# A minibinder for a Sigma-70 family sigma factor, mutation by mutation

Our target was an RNA polymerase sigma factor of the Sigma-70 family, from Spirosomataceae. Proteins of this family direct bacterial RNA polymerase to promoters. The site was a largely hydrophobic surface formed by several helices and neighboring loops, with charged side chains among the nonpolar ones.

The target's sequence was: MEPFNDQATDELLIWRAFKSGDEAAFGEIYRTQVQGLLNYGNKINPDRQQVQDSVQDLFIELWNSRERLKDTSSVKFYLFRSLRNKLSKLSRPDHSFPLDNAYDTLSDPSVTFYIFDHEIEAERIERLQKTILKLSRRQQEAINLRYFHDFSNDEIAEIMGLNYQSACKLIYSGLKFLKENVKLFTFIMLLLR

We started from this 63-residue minibinder: SPREDVLKIYEENKGDPKGFLKAFLDLQEEYIKEGASEEEIFELALTYAFQYQKMIEEIRRAQ

Co-folded model of the target and the binder:
């Protein structure tokens, strides 16, 4: 049996306990999900305070509405979709136009600078990150959801409010660009053997 | 699948980036020995790169 089936079952059990008013289950959801939600929100919204406030509001609303919520086997998917919807309402829901501050967040990704000083492999990861910044914002979002947050293409489509084919095209075109511009398998395979 | 195999070794090596790297190199070697396509190798490496970043962020946050 694959480990991911066990995780989905555990998430459903935690979700149901939370819905019935179990404060410890709610705390577990918060502790396991809050950093992923902040990471994602900061990648798509340049206003860090607004992202923090939105994540905080999301959890307050989650607790207050717990009795009305449907069962889910993926708490993470539910929360990411909810956050994406909340952030879209605060910004105009027009993904084809860049925001004034959108690329300031991406041009200074604070989360990874510490690791670049420790290992030679950090330099190669940094090169990948710089290449990712050359993708469109929607491509970057889709790739981040796919590979950093481990969502399926179906889930990414729903989180981003796209049809399935559009989400797949965003991911495919982003991957094609990365493959043409980053020698990732040579980068990994040859240097540490 | 490449993605699932990387996620498995991530969980097995939480908090241990050197162990994660070693496990990834072994995994990649097995895929190559089994005749994996260029696409499978790319998927493996890309998933690893993002999961490595995630592991480093978790370690930094705990400090």

All structures and outcomes here were computed predictions, and none was checked by experiment.

The binder had three helices, and the third supplied most of the interface. There, F42 rested on target L178 and K179, L46 on target L128, Y147 and L178, and F50 on target I132, I143, Y147 and F148. Binder E43 added a salt bridge to target R146 and a hydrogen bond to target Y147. Helix 2 lay against the target's hydrophobic C-terminal stretch, while helix 1 reached target D150.

Each mutant was made from the best design so far, the incumbent, and compared with it.

## Q28→Y

We began in binder helix 2 with Q28→Y, and the mutant ranked lower than the starting design. The glutamine had only grazed target I188 and M189. A tyrosine ring might have covered those nonpolar side chains more fully, but the mutant could not be placed on the target with confidence. Its bulk or its hydroxyl may have fitted poorly, though there were no reliable contacts to tell us. The glutamine stayed.

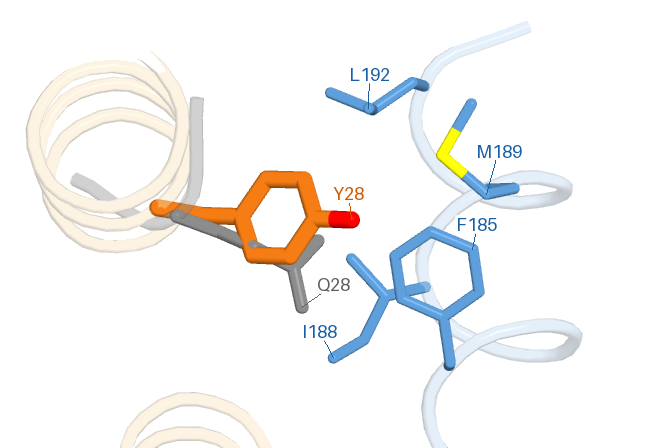
Binder Q28→Y, with the old side chain in gray, the new one in orange, and target F185, I188, M189 and L192 in blue. Here and below, any dashes link polar atoms that lie close in one sampled model; only those that persist from model to model count as bonds in the text.

## E38→W

With E38→W, early in binder helix 3, predicted affinity was far lower. The glutamate had made only glancing contact with target F185, and the tryptophan mutant had no dependable binding arrangement. Losing so slight a contact hardly explained so large a drop. Perhaps the indole needed more room than was available, or the negative charge had been useful near target K179.

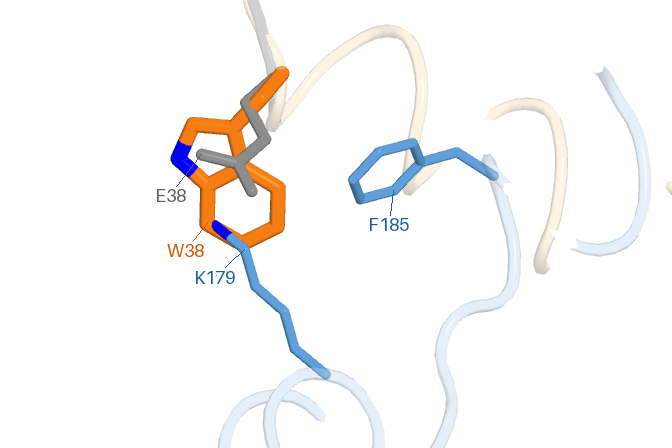
Binder E38→W, laid onto the earlier design's pose, beside target K179 and F185.

## I32→K

Back in helix 2, I32→K was predicted to destabilize the complex. The isoleucine had rested against target M189, one hydrophobic side chain on another. With lysine, the binder's position became uncertain. A reasonable inference was that a flexible, charged side chain made a poor substitute for a compact nonpolar one beside this greasy stretch.

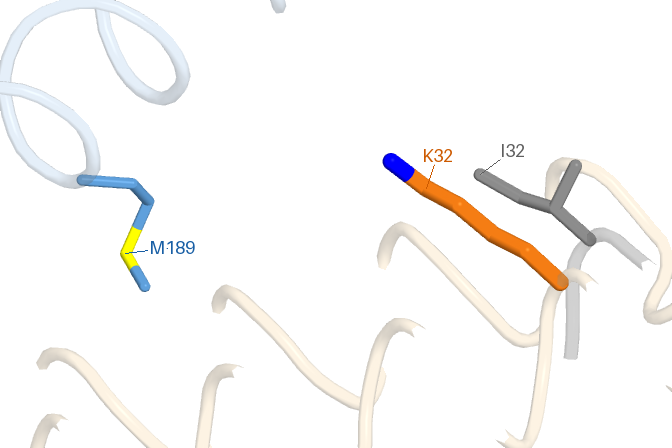
Binder I32→K next to target M189.

## I32→R

Arginine at the same position, I32→R, ranked far lower than the incumbent. Again the isoleucine that met target M189 was gone, and again no trustworthy pose emerged. The two substitutions together suggested that this spot preferred a hydrophobic residue to a long, positive one. They did not reveal why arginine cost more than lysine.

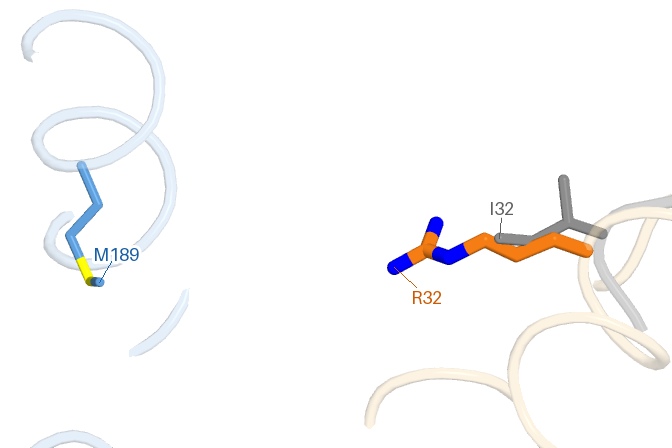
Binder I32→R, drawn with target M189.

## Q53→K

The helix 3 mutation Q53→K was predicted to destabilize the complex severely. The glutamine had hydrogen-bonded to target Q129 and leaned on target F148, whereas the lysine's partners could not be assigned reliably. An amide can both donate and accept hydrogen bonds, while lysine only donates and brings a charge that is costly to bury. Either difference could have mattered.

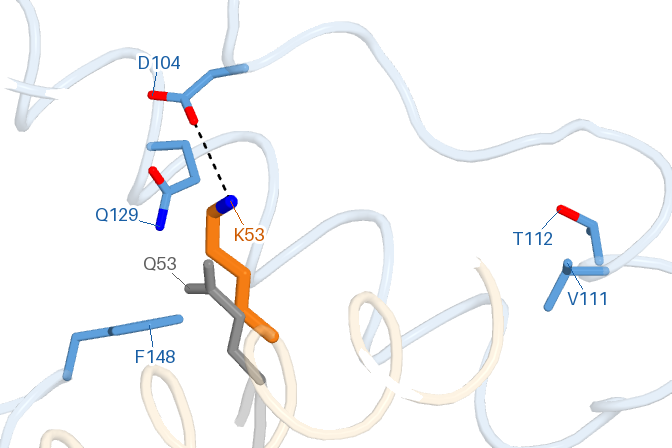
Binder Q53→K among target D104, V111, T112, Q129 and F148.

## T47→S + F50→R

Next came a pair in helix 3, T47→S + F50→R, and its predicted affinity was much lower. Binder T47 had merely brushed target Y147, but F50 had nestled among target I132, I143, Y147 and F148. The mutant found no convincing placement. Putting a charged guanidinium group into that aliphatic and aromatic cluster seemed the likelier cause, although neither mutation was tested alone.

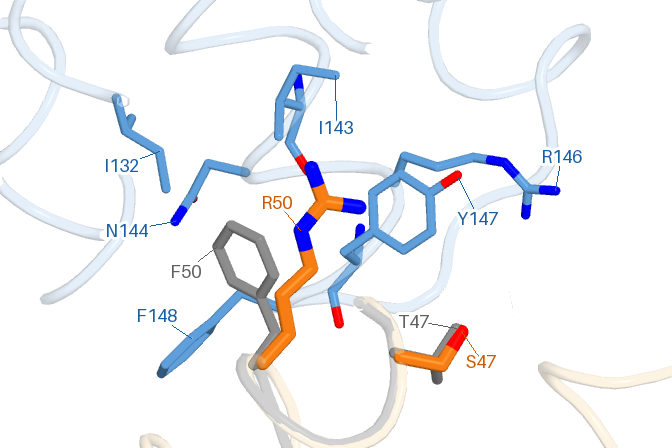
Binder T47→S + F50→R, laid onto the earlier design's pose, with target I132, I143, N144, R146, Y147 and F148.

## L25→I + Q28→F

The helix 2 mutant L25→I + Q28→F ranked lower. Binder L25 had packed against target L192, while the isoleucine only skimmed target L191 and L192. Position 28 went the other way: the glutamine's faint contact gave way to a phenylalanine lying on target I188 and L192.

The binder also shifted on the target. The new ring may have failed to make up for looser packing at position 25, or may itself have forced the shift. Neither mutant with an aromatic residue at position 28 had displaced the starting design.

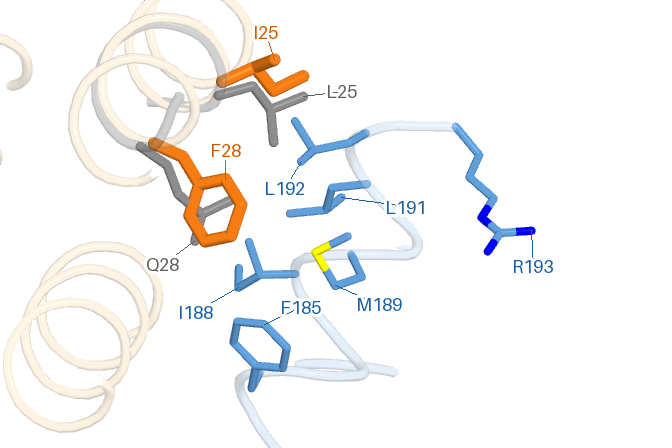
Binder L25→I + Q28→F alongside target F185, I188, M189, L191, L192 and R193.

## F42→H

Predicted affinity was far lower for F42→H, in helix 3. The phenylalanine had lain against target L178 and K179, and with histidine the model no longer settled on a clear pose. Histidine kept a flat ring, but a smaller and much more polar one. The position therefore seemed to need hydrophobic surface, which suits both a leucine and the hydrocarbon stem of a lysine.

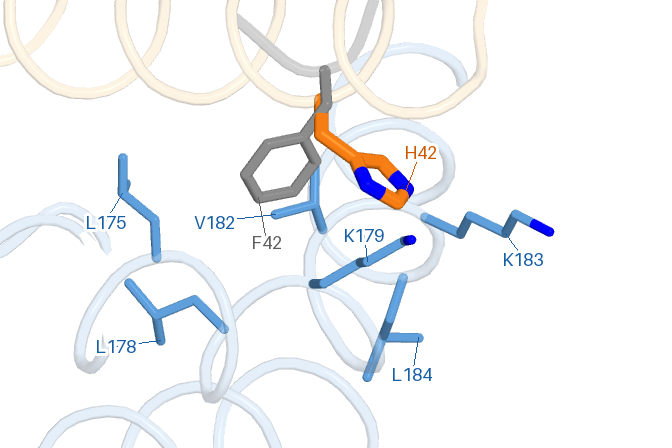
Binder F42→H with target L175, L178, K179, V182, K183 and L184.

## Q51→W

Further along that helix, Q51→W ranked far below the incumbent. The glutamine had made a hydrogen bond to the backbone of target Y147, and the tryptophan mutant's pose was too uncertain to interpret. A backbone partner has little freedom to adjust, so a bulky, rigid indole plausibly could not reach it as the slender glutamine had.

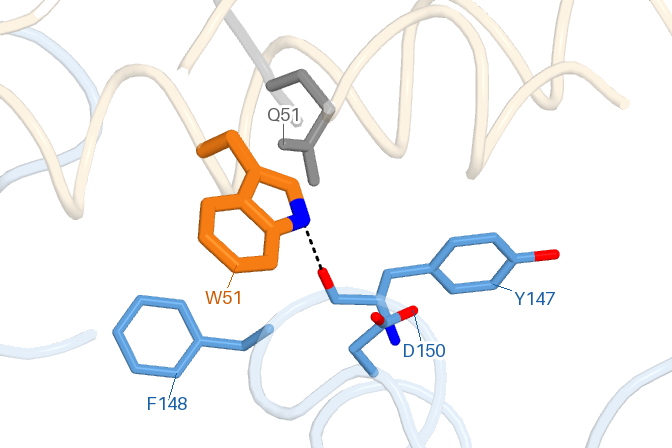
Binder Q51→W near target Y147, F148 and D150.

## L25→F + E57→V

Changing helices 2 and 3 together, L25→F + E57→V was predicted to destabilize the complex greatly. Binder L25 had sat on target L192 and binder E57 on target F148, and neither replacement could be located confidently against the target. Phenylalanine might have crowded the interface, and β-branched valine might have weakened its helix or fallen short of the target's ring. The pair did not let us separate these possibilities.

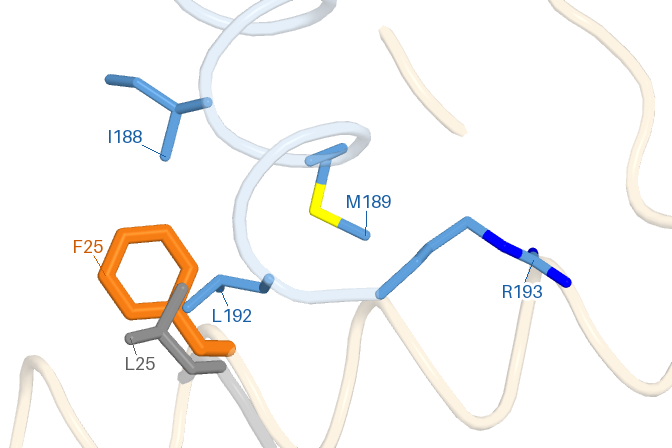
Binder L25→F with target I188, M189, L192 and R193.

## K8→M

In helix 1, K8→M gave a lower predicted affinity. Neither the lysine nor the methionine kept any consistent contact with the target, yet the binder's pose moved. The contacts did not explain this result, and the starting design remained the incumbent.

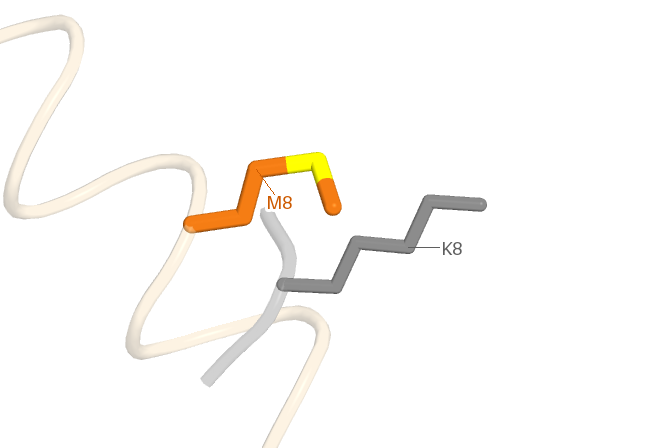
Binder K8→M, with no target residue close enough to be drawn.

## I41→E + I56→T

The mutant I41→E + I56→T, with changes toward opposite ends of helix 3, ranked lower. Binder I41 had packed against target F185, and I56 against target I115. Neither polar replacement held a lasting contact. As the pose shifted, binder R3 came to rest on target R146, while binder E43 lost its salt bridge to that arginine. Lost hydrophobic packing and the broken ion pair were plausible costs, but we could not divide them between the mutations.

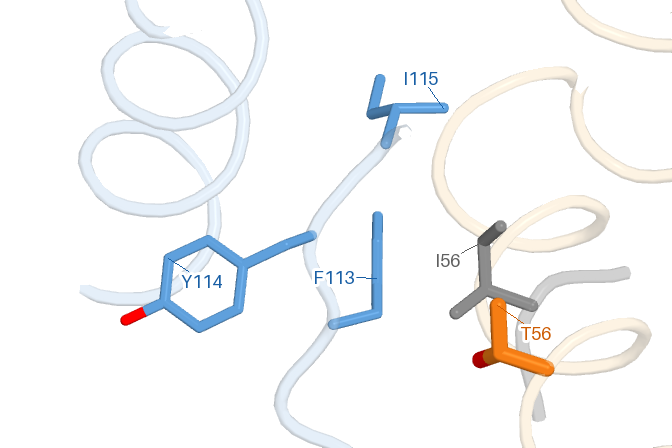
Binder I56→T beside target F113, Y114 and I115.

## E29→K + E57→L

Replacing two glutamates, E29→K + E57→L was predicted to stabilize the complex, and this mutant became the incumbent. In helix 2, E29 had formed a salt bridge with target R193; the lysine gave that up and lay against target L192. In helix 3, leucine kept the glutamate's contact with target F148. Elsewhere, binder R3 gained packing against target R146.

Leucine was plausibly a better neighbor for an aromatic ring than a carboxylate had been, and lysine's methylene groups could cover a target leucine. The gain belonged to the pair, however, and both mutations were carried forward.

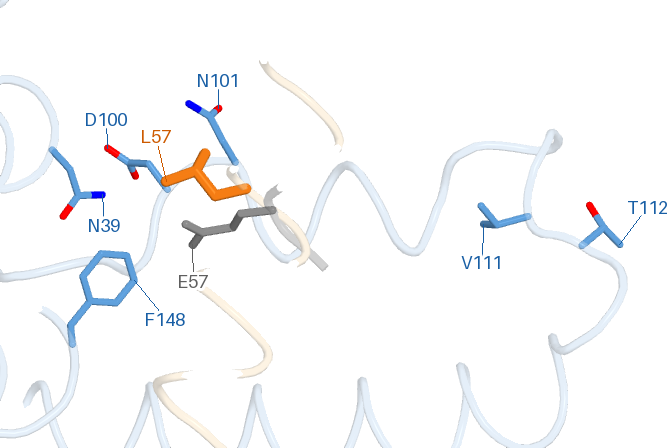
Binder E57→L with target N39, D100, N101, V111, T112 and F148.

## Q51→K

On that background, Q51→K ranked higher and took over as the incumbent. The glutamine had been hydrogen-bonding to the backbone of target Y147 and F148. Lysine kept the bond to F148, packed against that residue, and added a salt bridge to target D150.

Nearby, binder R3 lost its own salt bridge to target D150, gaining a hydrogen bond to the backbone of target R146 and contact with target Y147. Binder E38 also lost its packing on target K179. Unlike the earlier tryptophan, lysine was a slim, flexible donor with a charge complementary to the aspartate, which may explain their opposite outcomes.

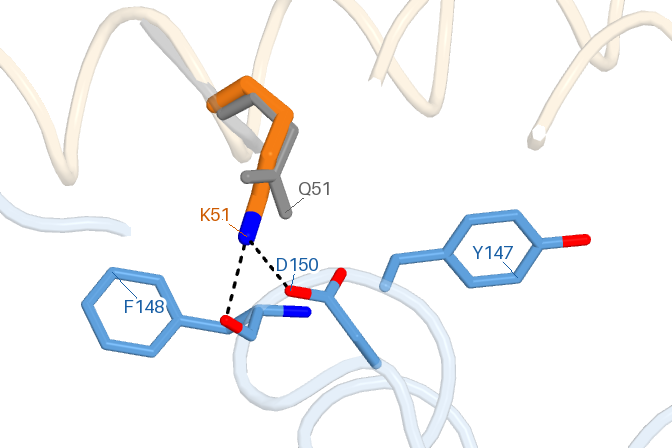
Binder Q51→K near target Y147, F148 and D150.

## Q53→K + K54→Q

Swapping neighbors in helix 3, Q53→K + K54→Q, left predicted affinity far lower, so the incumbent stood. By now binder Q53 only lightly touched target Q129 and F148. The new lysine packed on target F148 and formed a salt bridge with target D104, but it also approached the like charge of target K43. At position 54, glutamine retained the contact with target F148 and removed a positive charge near target K76.

The pose moved, and binder R60 picked up contact with target V111. Several of these changes looked attractive, so the contacts explained the drop only partly. Both mutants containing K53 had fared very poorly, which cast suspicion on that lysine without clearing Q54.

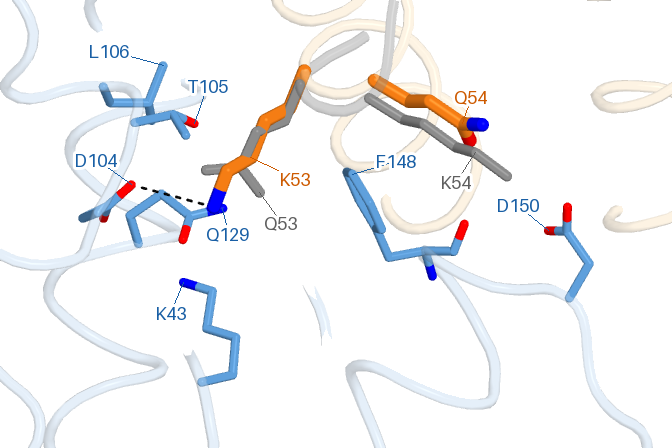
Binder Q53→K + K54→Q among target K43, D104, T105, L106, Q129, F148 and D150.

## L7→K

With L7→K in helix 1, predicted affinity was higher, and the mutation was kept. The leucine had rested against target D150, and the lysine did the same. A positive side chain probably suited the aspartate's surroundings better than a hydrophobic one, but no salt bridge appeared, so the contacts alone did not account for the gain.

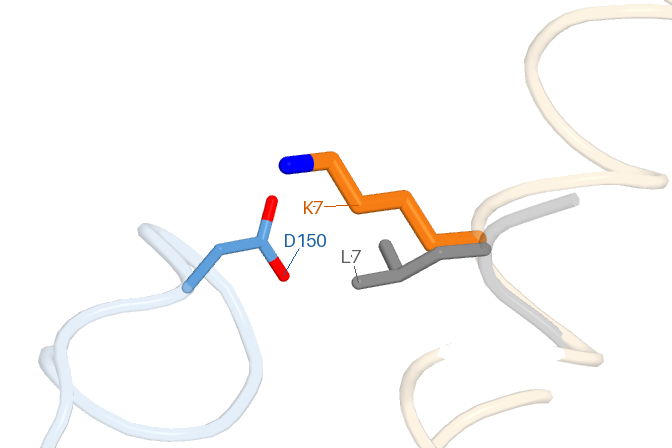
Binder L7→K next to target D150.

## L7→K + E29→K + Q51→K + E57→L

The best design overall carried L7→K + E29→K + Q51→K + E57→L. It ranked far higher than the starting design, and its interface was predicted with confidence.

Its sequence was: SPREDVKKIYEENKGDPKGFLKAFLDLQKEYIKEGASEEEIFELALTYAFKYQKMILEIRRAQ

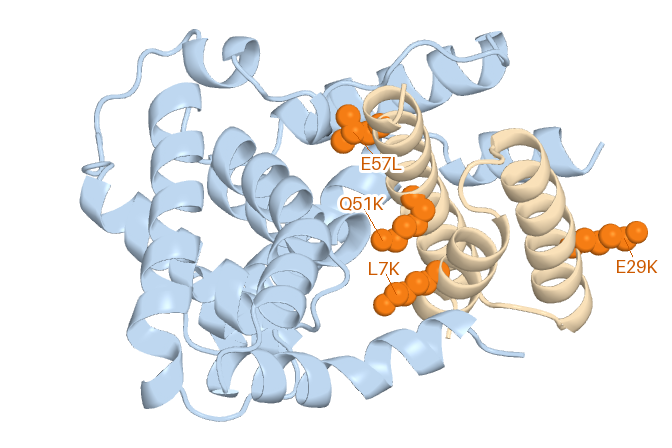
The whole final complex, with the target in pale blue, the binder in pale orange, and side chains that differ from the start as orange spheres.

## What the target wanted from a binder

The predictions favored a hydrophobic core on binder helix 3: F42 against target L178, K179 and L184, L46 against target L128, Y147 and L178, and F50 against target I132, I143, Y147 and F148. Binder E43 paired with target R146, although it and L46 were never mutated. Around the core, they favored keeping aliphatic side chains at binder positions 25, 32 and 41, facing the target's C-terminal stretch, and at 56, beside target Y114.

Near target D150, the predictions favored flexible, positive side chains, with lysine preferred at both 7 and 51. Lysine at 29 and leucine at 57, the latter on target F148, were favored as a pair.

The changes to avoid, by these predictions, were positive charge at binder positions 32 and 53, histidine at 42, tryptophan at 38 or 51, tyrosine at 28 and, for unclear reasons, methionine at 8. Arginine at 50, phenylalanine at 25 or 28, and polar residues at 41 and 56 were also suspect, though seen only in paired mutations. Overall, the modelled interface rewarded keeping its nonpolar packing intact and placing positive charge beside target D150, while added aromatic bulk never brought a gain.